User: The target is a VRR-NUC domain-containing protein from Enterobacterales: MRGGKVKKIRHEPELEEQAALIKWADKTVIDGIKIGEYLIHIPNEGRRGPKAARDAKRLGLRAGVSDLFLALPRGGYAGLWLEMKAIDGKPTAEQVSWLNKMIGSGYAAILCYGFVQAKERIMAYVNQD

The starting antibody Fv is: VH: QVQLVQSGAELKKPGSSVKVSCKASGYTFTDYLMNWVKQAPGQGLEWIGRIDPLGGYTHYNQDFKDKATLTVDKSTNTAYMELSSLRSEDTAVYYCARDSHSSAADWGQGTLVTVSS VL: DIQMTQSPSTLSASVGDRVTITCKASENVVNYVSWYQQKPGKAPKLLIYGANKLQTGVPSRFSGSGSGTDFTLTISSLQPDDFATYYCGQGLQLPITFGQGTKVEVK

Co-folded model of the target and the binder:
Amino acid sequence: MRGGKVKKIRHEPELEEQAALIKWADKTVIDGIKIGEYLIHIPNEGRRGPKAARDAKRLGLRAGVSDLFLALPRGGYAGLWLEMKAIDGKPTAEQVSWLNKMIGSGYAAILCYGFVQAKERIMAYVNQD
Amino acid sequence: QVQLVQSGAELKKPGSSVKVSCKASGYTFTDYLMNWVKQAPGQGLEWIGRIDPLGGYTHYNQDFKDKATLTVDKSTNTAYMELSSLRSEDTAVYYCARDSHSSAADWGQGTLVTVSS
Amino acid sequence: DIQMTQSPSTLSASVGDRVTITCKASENVVNYVSWYQQKPGKAPKLLIYGANKLQTGVPSRFSGSGSGTDFTLTISSLQPDDFATYYCGQGLQLPITFGQGTKVEVK
Repeated sequence: MRGGKVKKIRHEPELEEQAALIKWADKTVIDGIKIGEYLIHIPNEGRRGPKAARDAKRLGLRAGVSDLFLALPRGGYAGLWLEMKAIDGKPTAEQVSWLNKMIGSGYAAILCYGFVQAKERIMAYVNQD
Repeated sequence: QVQLVQSGAELKKPGSSVKVSCKASGYTFTDYLMNWVKQAPGQGLEWIGRIDPLGGYTHYNQDFKDKATLTVDKSTNTAYMELSSLRSEDTAVYYCARDSHSSAADWGQGTLVTVSS
Repeated sequence: DIQMTQSPSTLSASVGDRVTITCKASENVVNYVSWYQQKPGKAPKLLIYGANKLQTGVPSRFSGSGSGTDFTLTISSLQPDDFATYYCGQGLQLPITFGQGTKVEVK
């Protein structure tokens, strides 16, 4: 170790963390409910040319809308909005504003850094009465 | 019950390195992120970074990016923090803390690292 | 980075008093605020998460409130065991940041 640093472990990309969550959700059954059947991806990201971007906006694409929505009412909430970040990511102001708006509208809304945290938060949400 | 047991106090010379361990029990180690926190004598809390024990991925506070290295050993349910190029300012108690509900929910007992000529 | 500003720095109180500690975030942290208690020589202990959720095993005299940028920890009737230092922290945005602490001491 003389004169050098231990090589730091690189983080997994945001896409791979979300894909891992979806894979987990599709295999997970709680109280007879397969979580993946209710976990919806909101496709508000990705590269677009000018025409595709205009079309998406015309059809209701909104800045800051969270990547995922769990369409299961629990604990008095109408559902769960989930913003996924890679462990080194940072939420935008629009994403923070959306989460805050959803909380004020009767939803649960969370921001998670990676699959492990997202899984833990979904499990906590689903297990509410 | 959730328990985080850290390695014992360390007395180190400037320029050396130290590796602090944090052995977890009472829960599934790979289901929760692990945070590391510094508390200098008489001071508040400063977040160093955290590690995802499932994949080994990390995020560091920029102030610690070239100071701290976080790793895990899944076979022993142990998290590690290595501090390099120690200076007197690195004298502090260092905590591991399990992340739950986006909070530092369960804490180790702390490890005092003293850097002295 | 998000700054968490706690007040007061030190608070003198008697057993039975209602104690209020405030924490102000430099940016909107939604409800990603936690409160911690620390006694000399001990690790911090989580009291409140999600701004107002009581951690398991924490006495109900502790409560949290607030959203956005302004947050409050309240101890409804101070007990001898509650003389300690309290920290707020935010977990919305990395790096995680803490307030400077509030020492609650015997009047």

How does it sit?

Model: Residues marked HC or LC belong to the antibody's heavy or light chain, each numbered sequentially, and the rest are the target's. The HC loops cover the helix from Phe115 to Arg121 and reach toward Glu17 and Ile87. The LC loops rest against Val96, Asn100, Leu111 and Tyr113. All structures and binding effects here are computed estimates, with no experimental test behind them.

User: What does HC Ser100→Ala/HC His101→Asp do?

Model: It ranks far worse than the start. Both original residues hydrogen-bond to Glu120, HC His101 through its backbone. The swaps remove a hydroxyl and add an acid nearby, but no reliable pose emerges to confirm a cause.

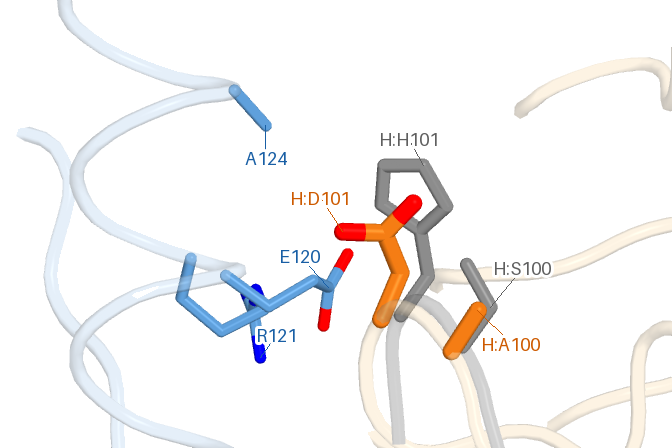
HC Ser100→Ala/HC His101→Asp overlaid on the earlier pose near Glu120 and Arg121, with old side chains gray, new ones orange and target residues blue. Each close-up shows one of several predicted models, with close polar atoms joined by dashes; the text counts only contacts that most of the models share.

User: And HC Tyr32→His/HC Tyr57→Arg?

Model: Predicted affinity increases, making this the working design. HC His32 lies against Glu120 as the tyrosine did. HC Tyr57 only grazed Glu17 and Ile87, whereas arginine forms salt bridges with Glu16 and Glu17 and leans on Ile87. That charge pairing is the likelier contributor.

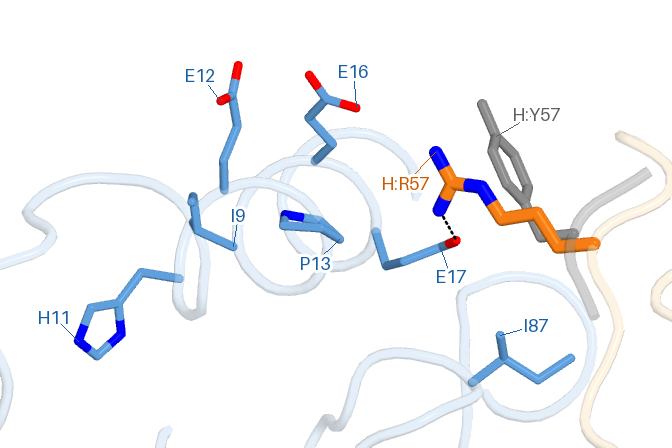
HC Tyr57→Arg with Glu16, Glu17 and Ile87.

User: What about HC Asp52→Glu/LC Leu92→Ile?

Model: It is predicted to bind far worse, and its placement is uncertain. HC Asp52 already sits near the like-charged Glu17, and a longer acid might aggravate that. LC Leu92 touches Val96 and hydrogen-bonds to Tyr113 through its backbone, an arrangement isoleucine's earlier branching could disturb.

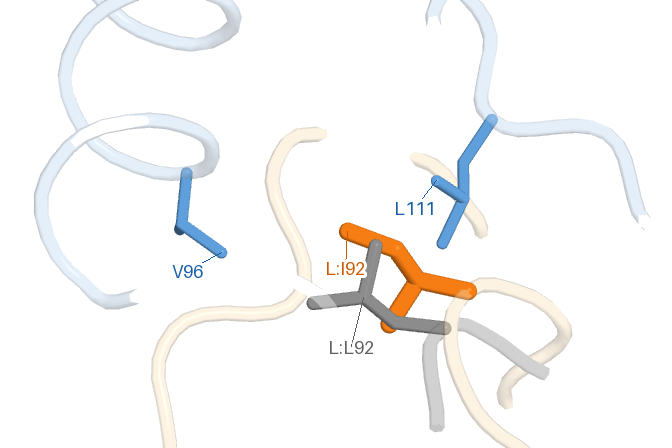
LC Leu92→Ile with Val96 and Leu111.

User: How does HC Leu54→Tyr/HC Ser102→Asp/LC Gln55→Glu fare?

Model: Predicted affinity is lower. HC Asp102 turns a hydrogen bond with Arg121 into a salt bridge, but HC Tyr54 keeps Val116 while losing Phe115, and HC His101 loses its bond to Glu120. Those losses may outweigh the new pairing. LC position 55 makes no lasting contact either way.

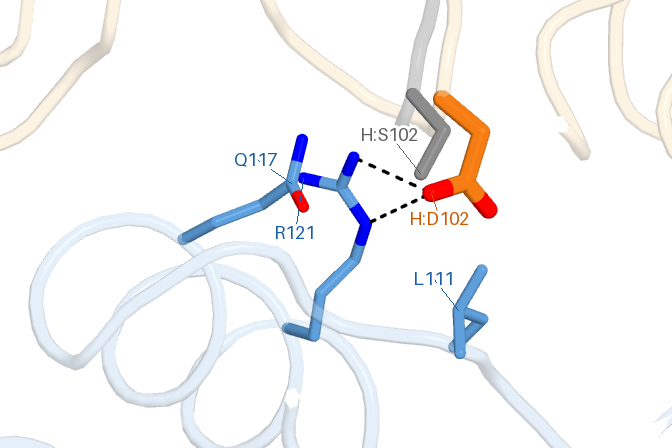
HC Ser102→Asp with Gln117 and Arg121.

User: And HC Gly55→Lys/HC His101→Asp?

Model: This ranks better and becomes the working design. HC Lys55 forms a salt bridge with Glu17, where glycine offered nothing. HC Asp101 keeps the backbone bond to Glu120 despite their like charges, while LC Lys53 loses a hydrogen bond to Tyr77. The added positive charge plausibly drives the gain.

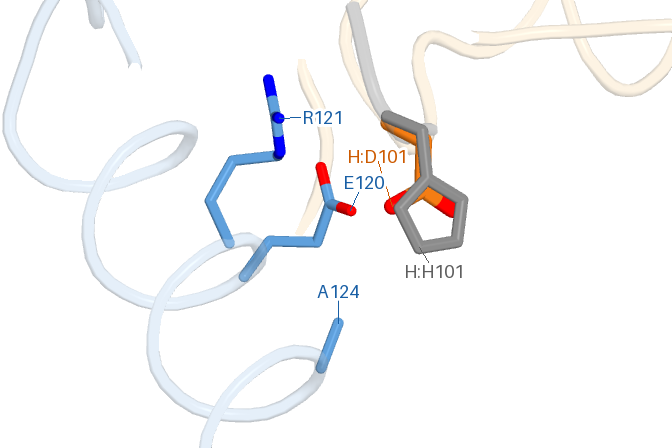
HC His101→Asp with Glu120, Arg121 and Ala124.

User: What happens with HC Asp52→Arg/LC Tyr32→Met?

Model: Predicted affinity decreases sharply, with no dependable pose. Arginine should relieve the repulsion with Glu17, but might crowd HC Lys55 and HC Arg57. Methionine replaces a ring that touched Ile110 and Leu111 and hydrogen-bonded to the latter's backbone. The cause stays unresolved.

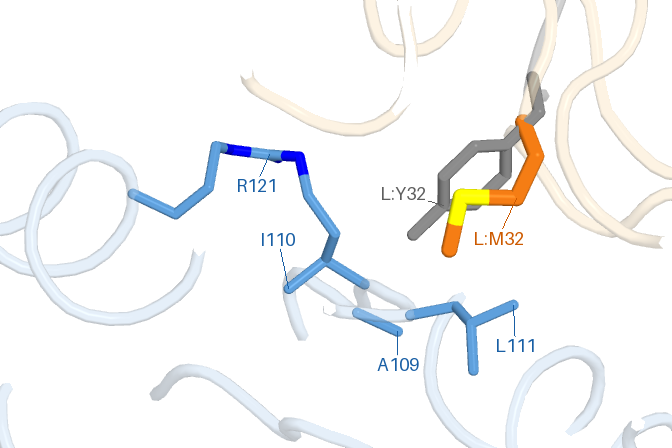
LC Tyr32→Met with Ala109, Ile110 and Leu111.

User: How about HC Thr58→Ser/HC Ser100→Ala/LC Tyr32→Asp?

Model: It is predicted to bind better and is carried forward. HC positions 58 and 100 still just brush Ile87 and Glu120. LC Asp32 gives up the tyrosine's contacts, HC His59 loses its bond to the Ile87 backbone, and LC Val30 gains Leu99. These contacts hardly explain the improvement. Both swaps from the first design are now present, so their effect evidently depends on context.

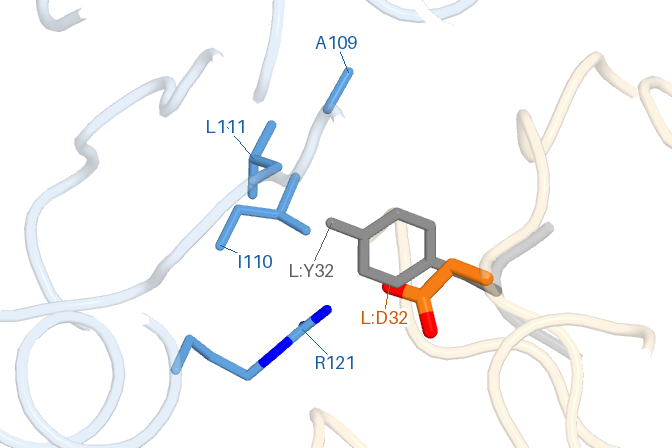
LC Tyr32→Asp with Ile110, Leu111 and Arg121.

User: And HC Ile51→Ala/HC Leu54→Ile?

Model: Predicted affinity is about the same, so the working design stays. HC position 51 makes no persistent contact, and HC Ile54 covers Phe115 and Val116 as leucine did. Arg121 trades a hydrogen bond with HC Ser102 for a salt bridge with HC Asp101.

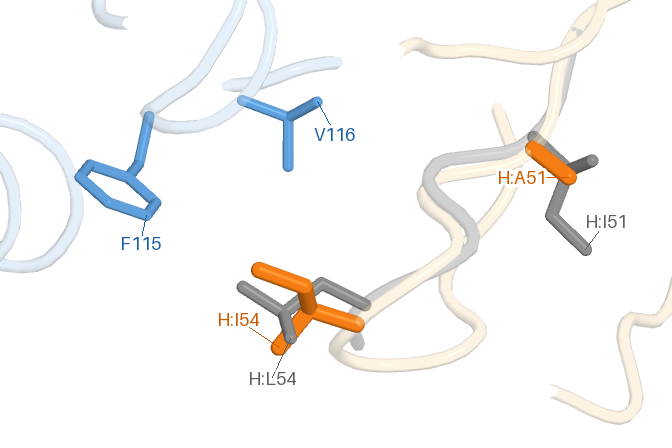
HC Ile51→Ala/HC Leu54→Ile with Phe115 and Val116.

User: What of HC Ile51→His/LC Val30→Ala?

Model: It ranks about level and is not adopted. HC position 51 again stays clear of the target. The smaller LC Ala30 loses Leu99 but keeps Asn100, which gains a possibly compensating hydrogen bond from LC Ser67.

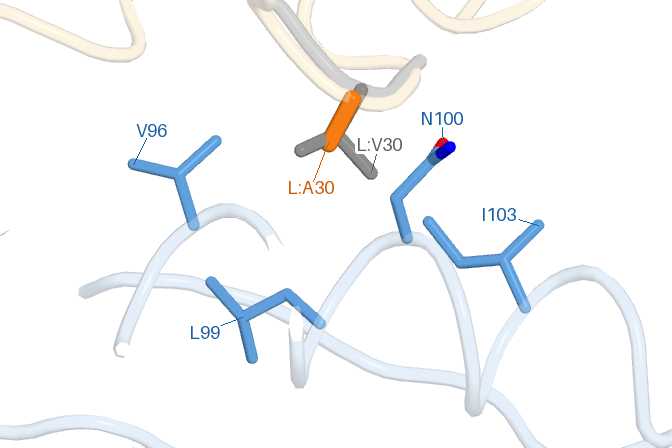
LC Val30→Ala with Leu99 and Asn100.

User: What does HC Asp31→Met/HC Ser102→Pro do?

Model: Predicted affinity is far lower. Methionine cannot replace the salt bridge from HC Asp31 to Lys119, and proline lacks the hydroxyl HC Ser102 offers Arg121. Either could matter, but the modeled pose is too uncertain to tell.

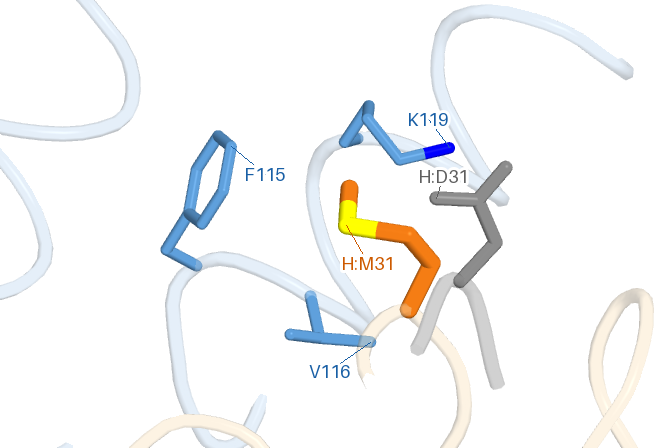
HC Asp31→Met with Val116 and Lys119.

User: And HC Asp31→Thr/HC Leu33→Val/LC Leu92→Trp?

Model: This ranks far worse, without a trustworthy pose. The charge facing Lys119 disappears, valine shortens the side chain lying against Val116 and Gln117, and tryptophan adds bulk beside Val96. Any of these could contribute.

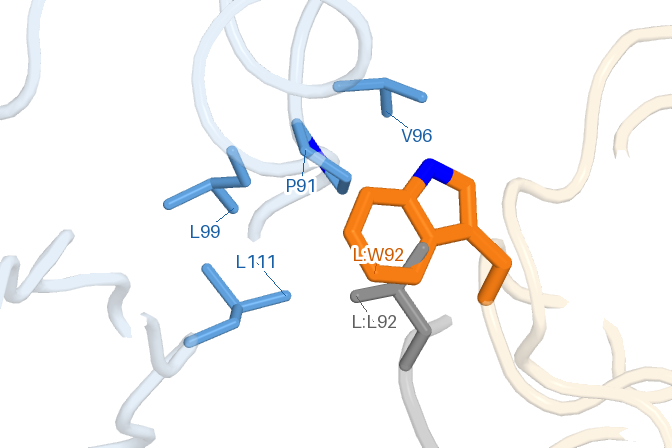
LC Leu92→Trp with Val96, Leu99 and Leu111.

User: What about HC Ser58→Thr/LC Gly91→Leu?

Model: It is predicted to bind much worse. HC Thr58 still skims Ile87, and HC His59 regains its bond there. LC Leu91 loses glycine's faint contact with Tyr113. Since earlier working designs carried the threonine, I suspect leucine's bulk distorts the loop, though the contacts do not show it.

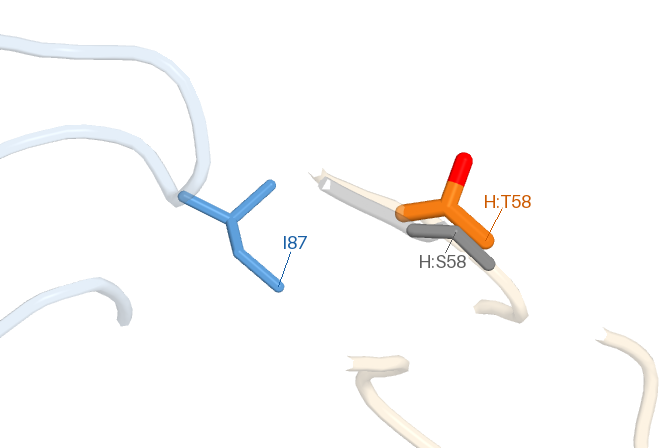
HC Ser58→Thr with Ile87.

User: How does HC Leu33→Thr/HC Leu54→Trp/LC Leu92→Tyr do?

Model: Predicted affinity decreases greatly. HC Trp54 spreads onto Glu16, Glu17 and Ala20, while HC Lys55 switches from Glu17 to Glu16. HC Thr33 and HC Asp99 both lose Gln117. LC Tyr92 reaches Leu99 and Leu111 but gives up Val96 and the backbone bond to Tyr113. The larger rings seem to add contact at the expense of existing interactions.

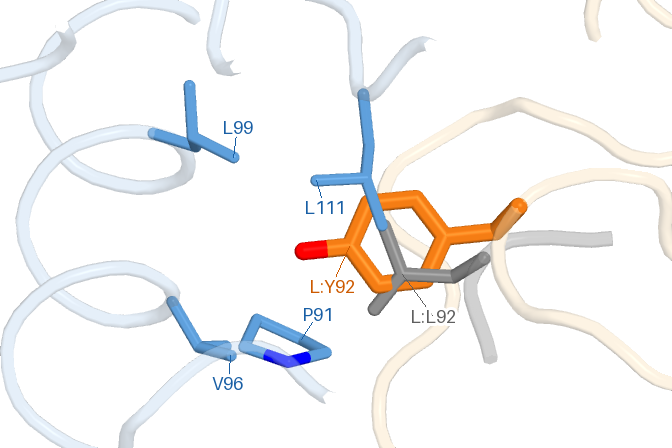
LC Leu92→Tyr with Val96, Leu99 and Leu111.

User: And HC Arg50→Leu/HC Ala100→Lys?

Model: Predicted affinity is higher, and this becomes the working design. HC Arg50 lay against Tyr113, whereas leucine settles against the hydrophobic Ile87. HC His59 recovers its bond to the Ile87 backbone, and the LC Leu94 backbone gains one to Tyr113. HC Lys100 only brushes Glu120, so a better fit around the leucine seems the likelier explanation.

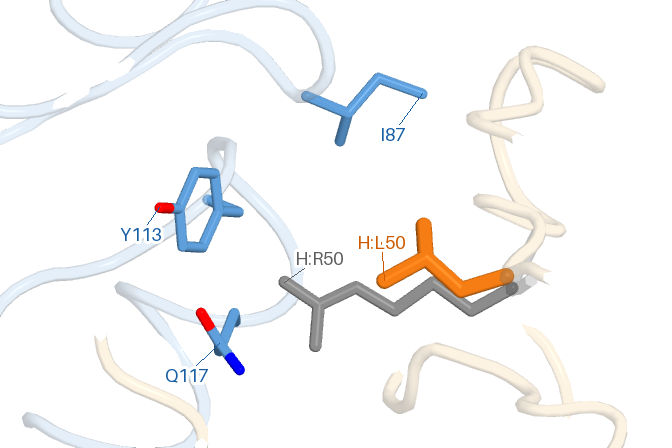
HC Arg50→Leu with Ile87, Tyr113 and Gln117.

User: What happens with HC Lys55→Tyr/LC Val30→Ala/LC Lys53→Glu?

Model: It ranks far worse. HC Tyr55 forfeits the Glu17 salt bridge. LC Val30 by now nestles among Val96, Leu99, Asn100 and Ile103, and alanine keeps only faint contact. LC position 53 bonds to Tyr77 with either residue. Alanine was tolerated earlier, which points toward the lost charge, although valine now has more to lose.

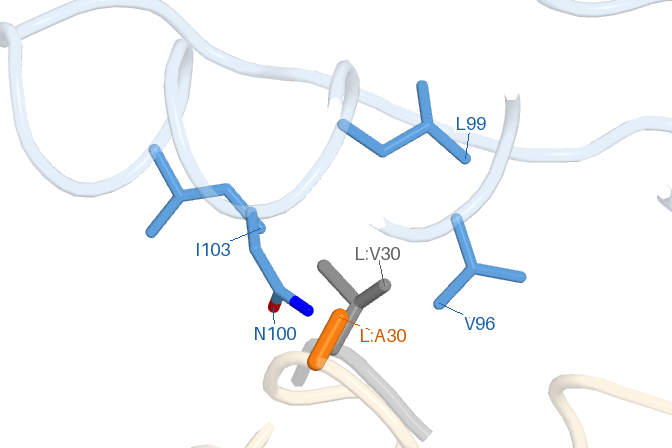
LC Val30→Ala with Val96, Leu99, Asn100 and Ile103.

User: And HC Asp31→Glu/HC Ser58→Asn?

Model: Predicted affinity is essentially unchanged, and the working design stands. HC Glu31 preserves the salt bridge with Lys119, suggesting that charge matters more than length here. HC position 58 remains marginal to Ile87.

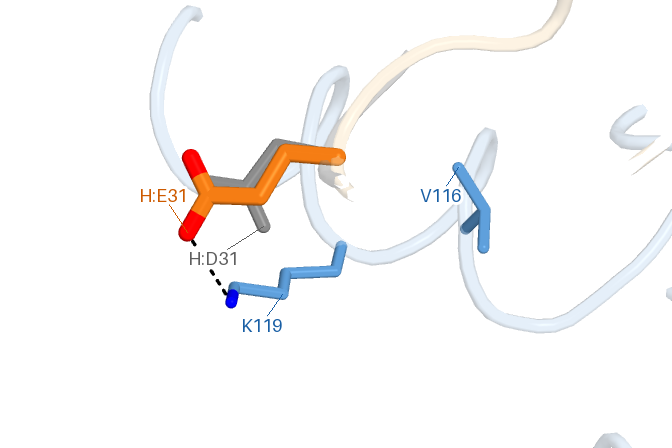
HC Asp31→Glu with Val116 and Lys119.

User: What about HC Leu33→Phe/LC Val30→Ala/LC Leu94→Asp?

Model: It is predicted to bind far worse, and no convincing pose forms. Phenylalanine may crowd Val116 and Gln117, alanine shrinks a hydrophobic contact, and aspartate puts a charge where LC Leu94 lay against Tyr113. Their effects cannot be separated.

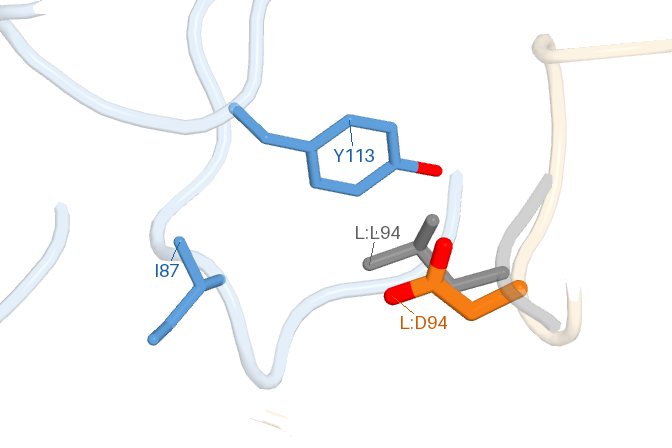
LC Leu94→Asp overlaid on the earlier pose, with Ile87 and Tyr113.

User: Which design is best overall?

Model: The working design, which ranks far better than the start, with a confidently modeled interface. It carries HC Tyr32→His/HC Arg50→Leu/HC Gly55→Lys/HC Tyr57→Arg/HC Thr58→Ser/HC Ser100→Lys/HC His101→Asp/LC Tyr32→Asp.

Its sequence is: VH: QVQLVQSGAELKKPGSSVKVSCKASGYTFTDHLMNWVKQAPGQGLEWIGLIDPLKGRSHYNQDFKDKATLTVDKSTNTAYMELSSLRSEDTAVYYCARDKDSSAADWGQGTLVTVSS VL: DIQMTQSPSTLSASVGDRVTITCKASENVVNDVSWYQQKPGKAPKLLIYGANKLQTGVPSRFSGSGSGTDFTLTISSLQPDDFATYYCGQGLQLPITFGQGTKVEVK

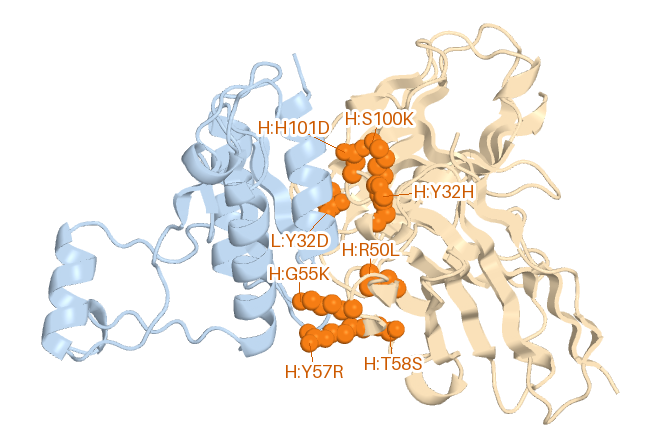
The final complex, with the target pale blue, the antibody pale orange and side chains that differ from the start as orange spheres.

User: So what does this target want from a binder?

Model: The predictions favor positive residues at HC 55 and 57 facing Glu17 and Glu16, and an acid at HC 31 facing Lys119. They favor medium aliphatic side chains on the hydrophobic patches: leucine at HC 33 and leucine or isoleucine at HC 54 around Val116, leucine at HC 50 against Ile87, valine at LC 30 near Leu99, and leucines at LC 92 and 94, whose backbones bond to Tyr113. HC Asp99, HC Asp101 and HC Ser102 supply hydrogen bonds to Gln117, Glu120 and Arg121, while HC 51 and 58 look permissive.

Designs rank worse when they remove the charge at HC 31 or 55, put rings at HC 54, enlarge LC Gly91, or replace HC Leu33, HC Asp52, LC Leu92 or LC Leu94. Every design combines swaps, so these individual preferences remain inferences.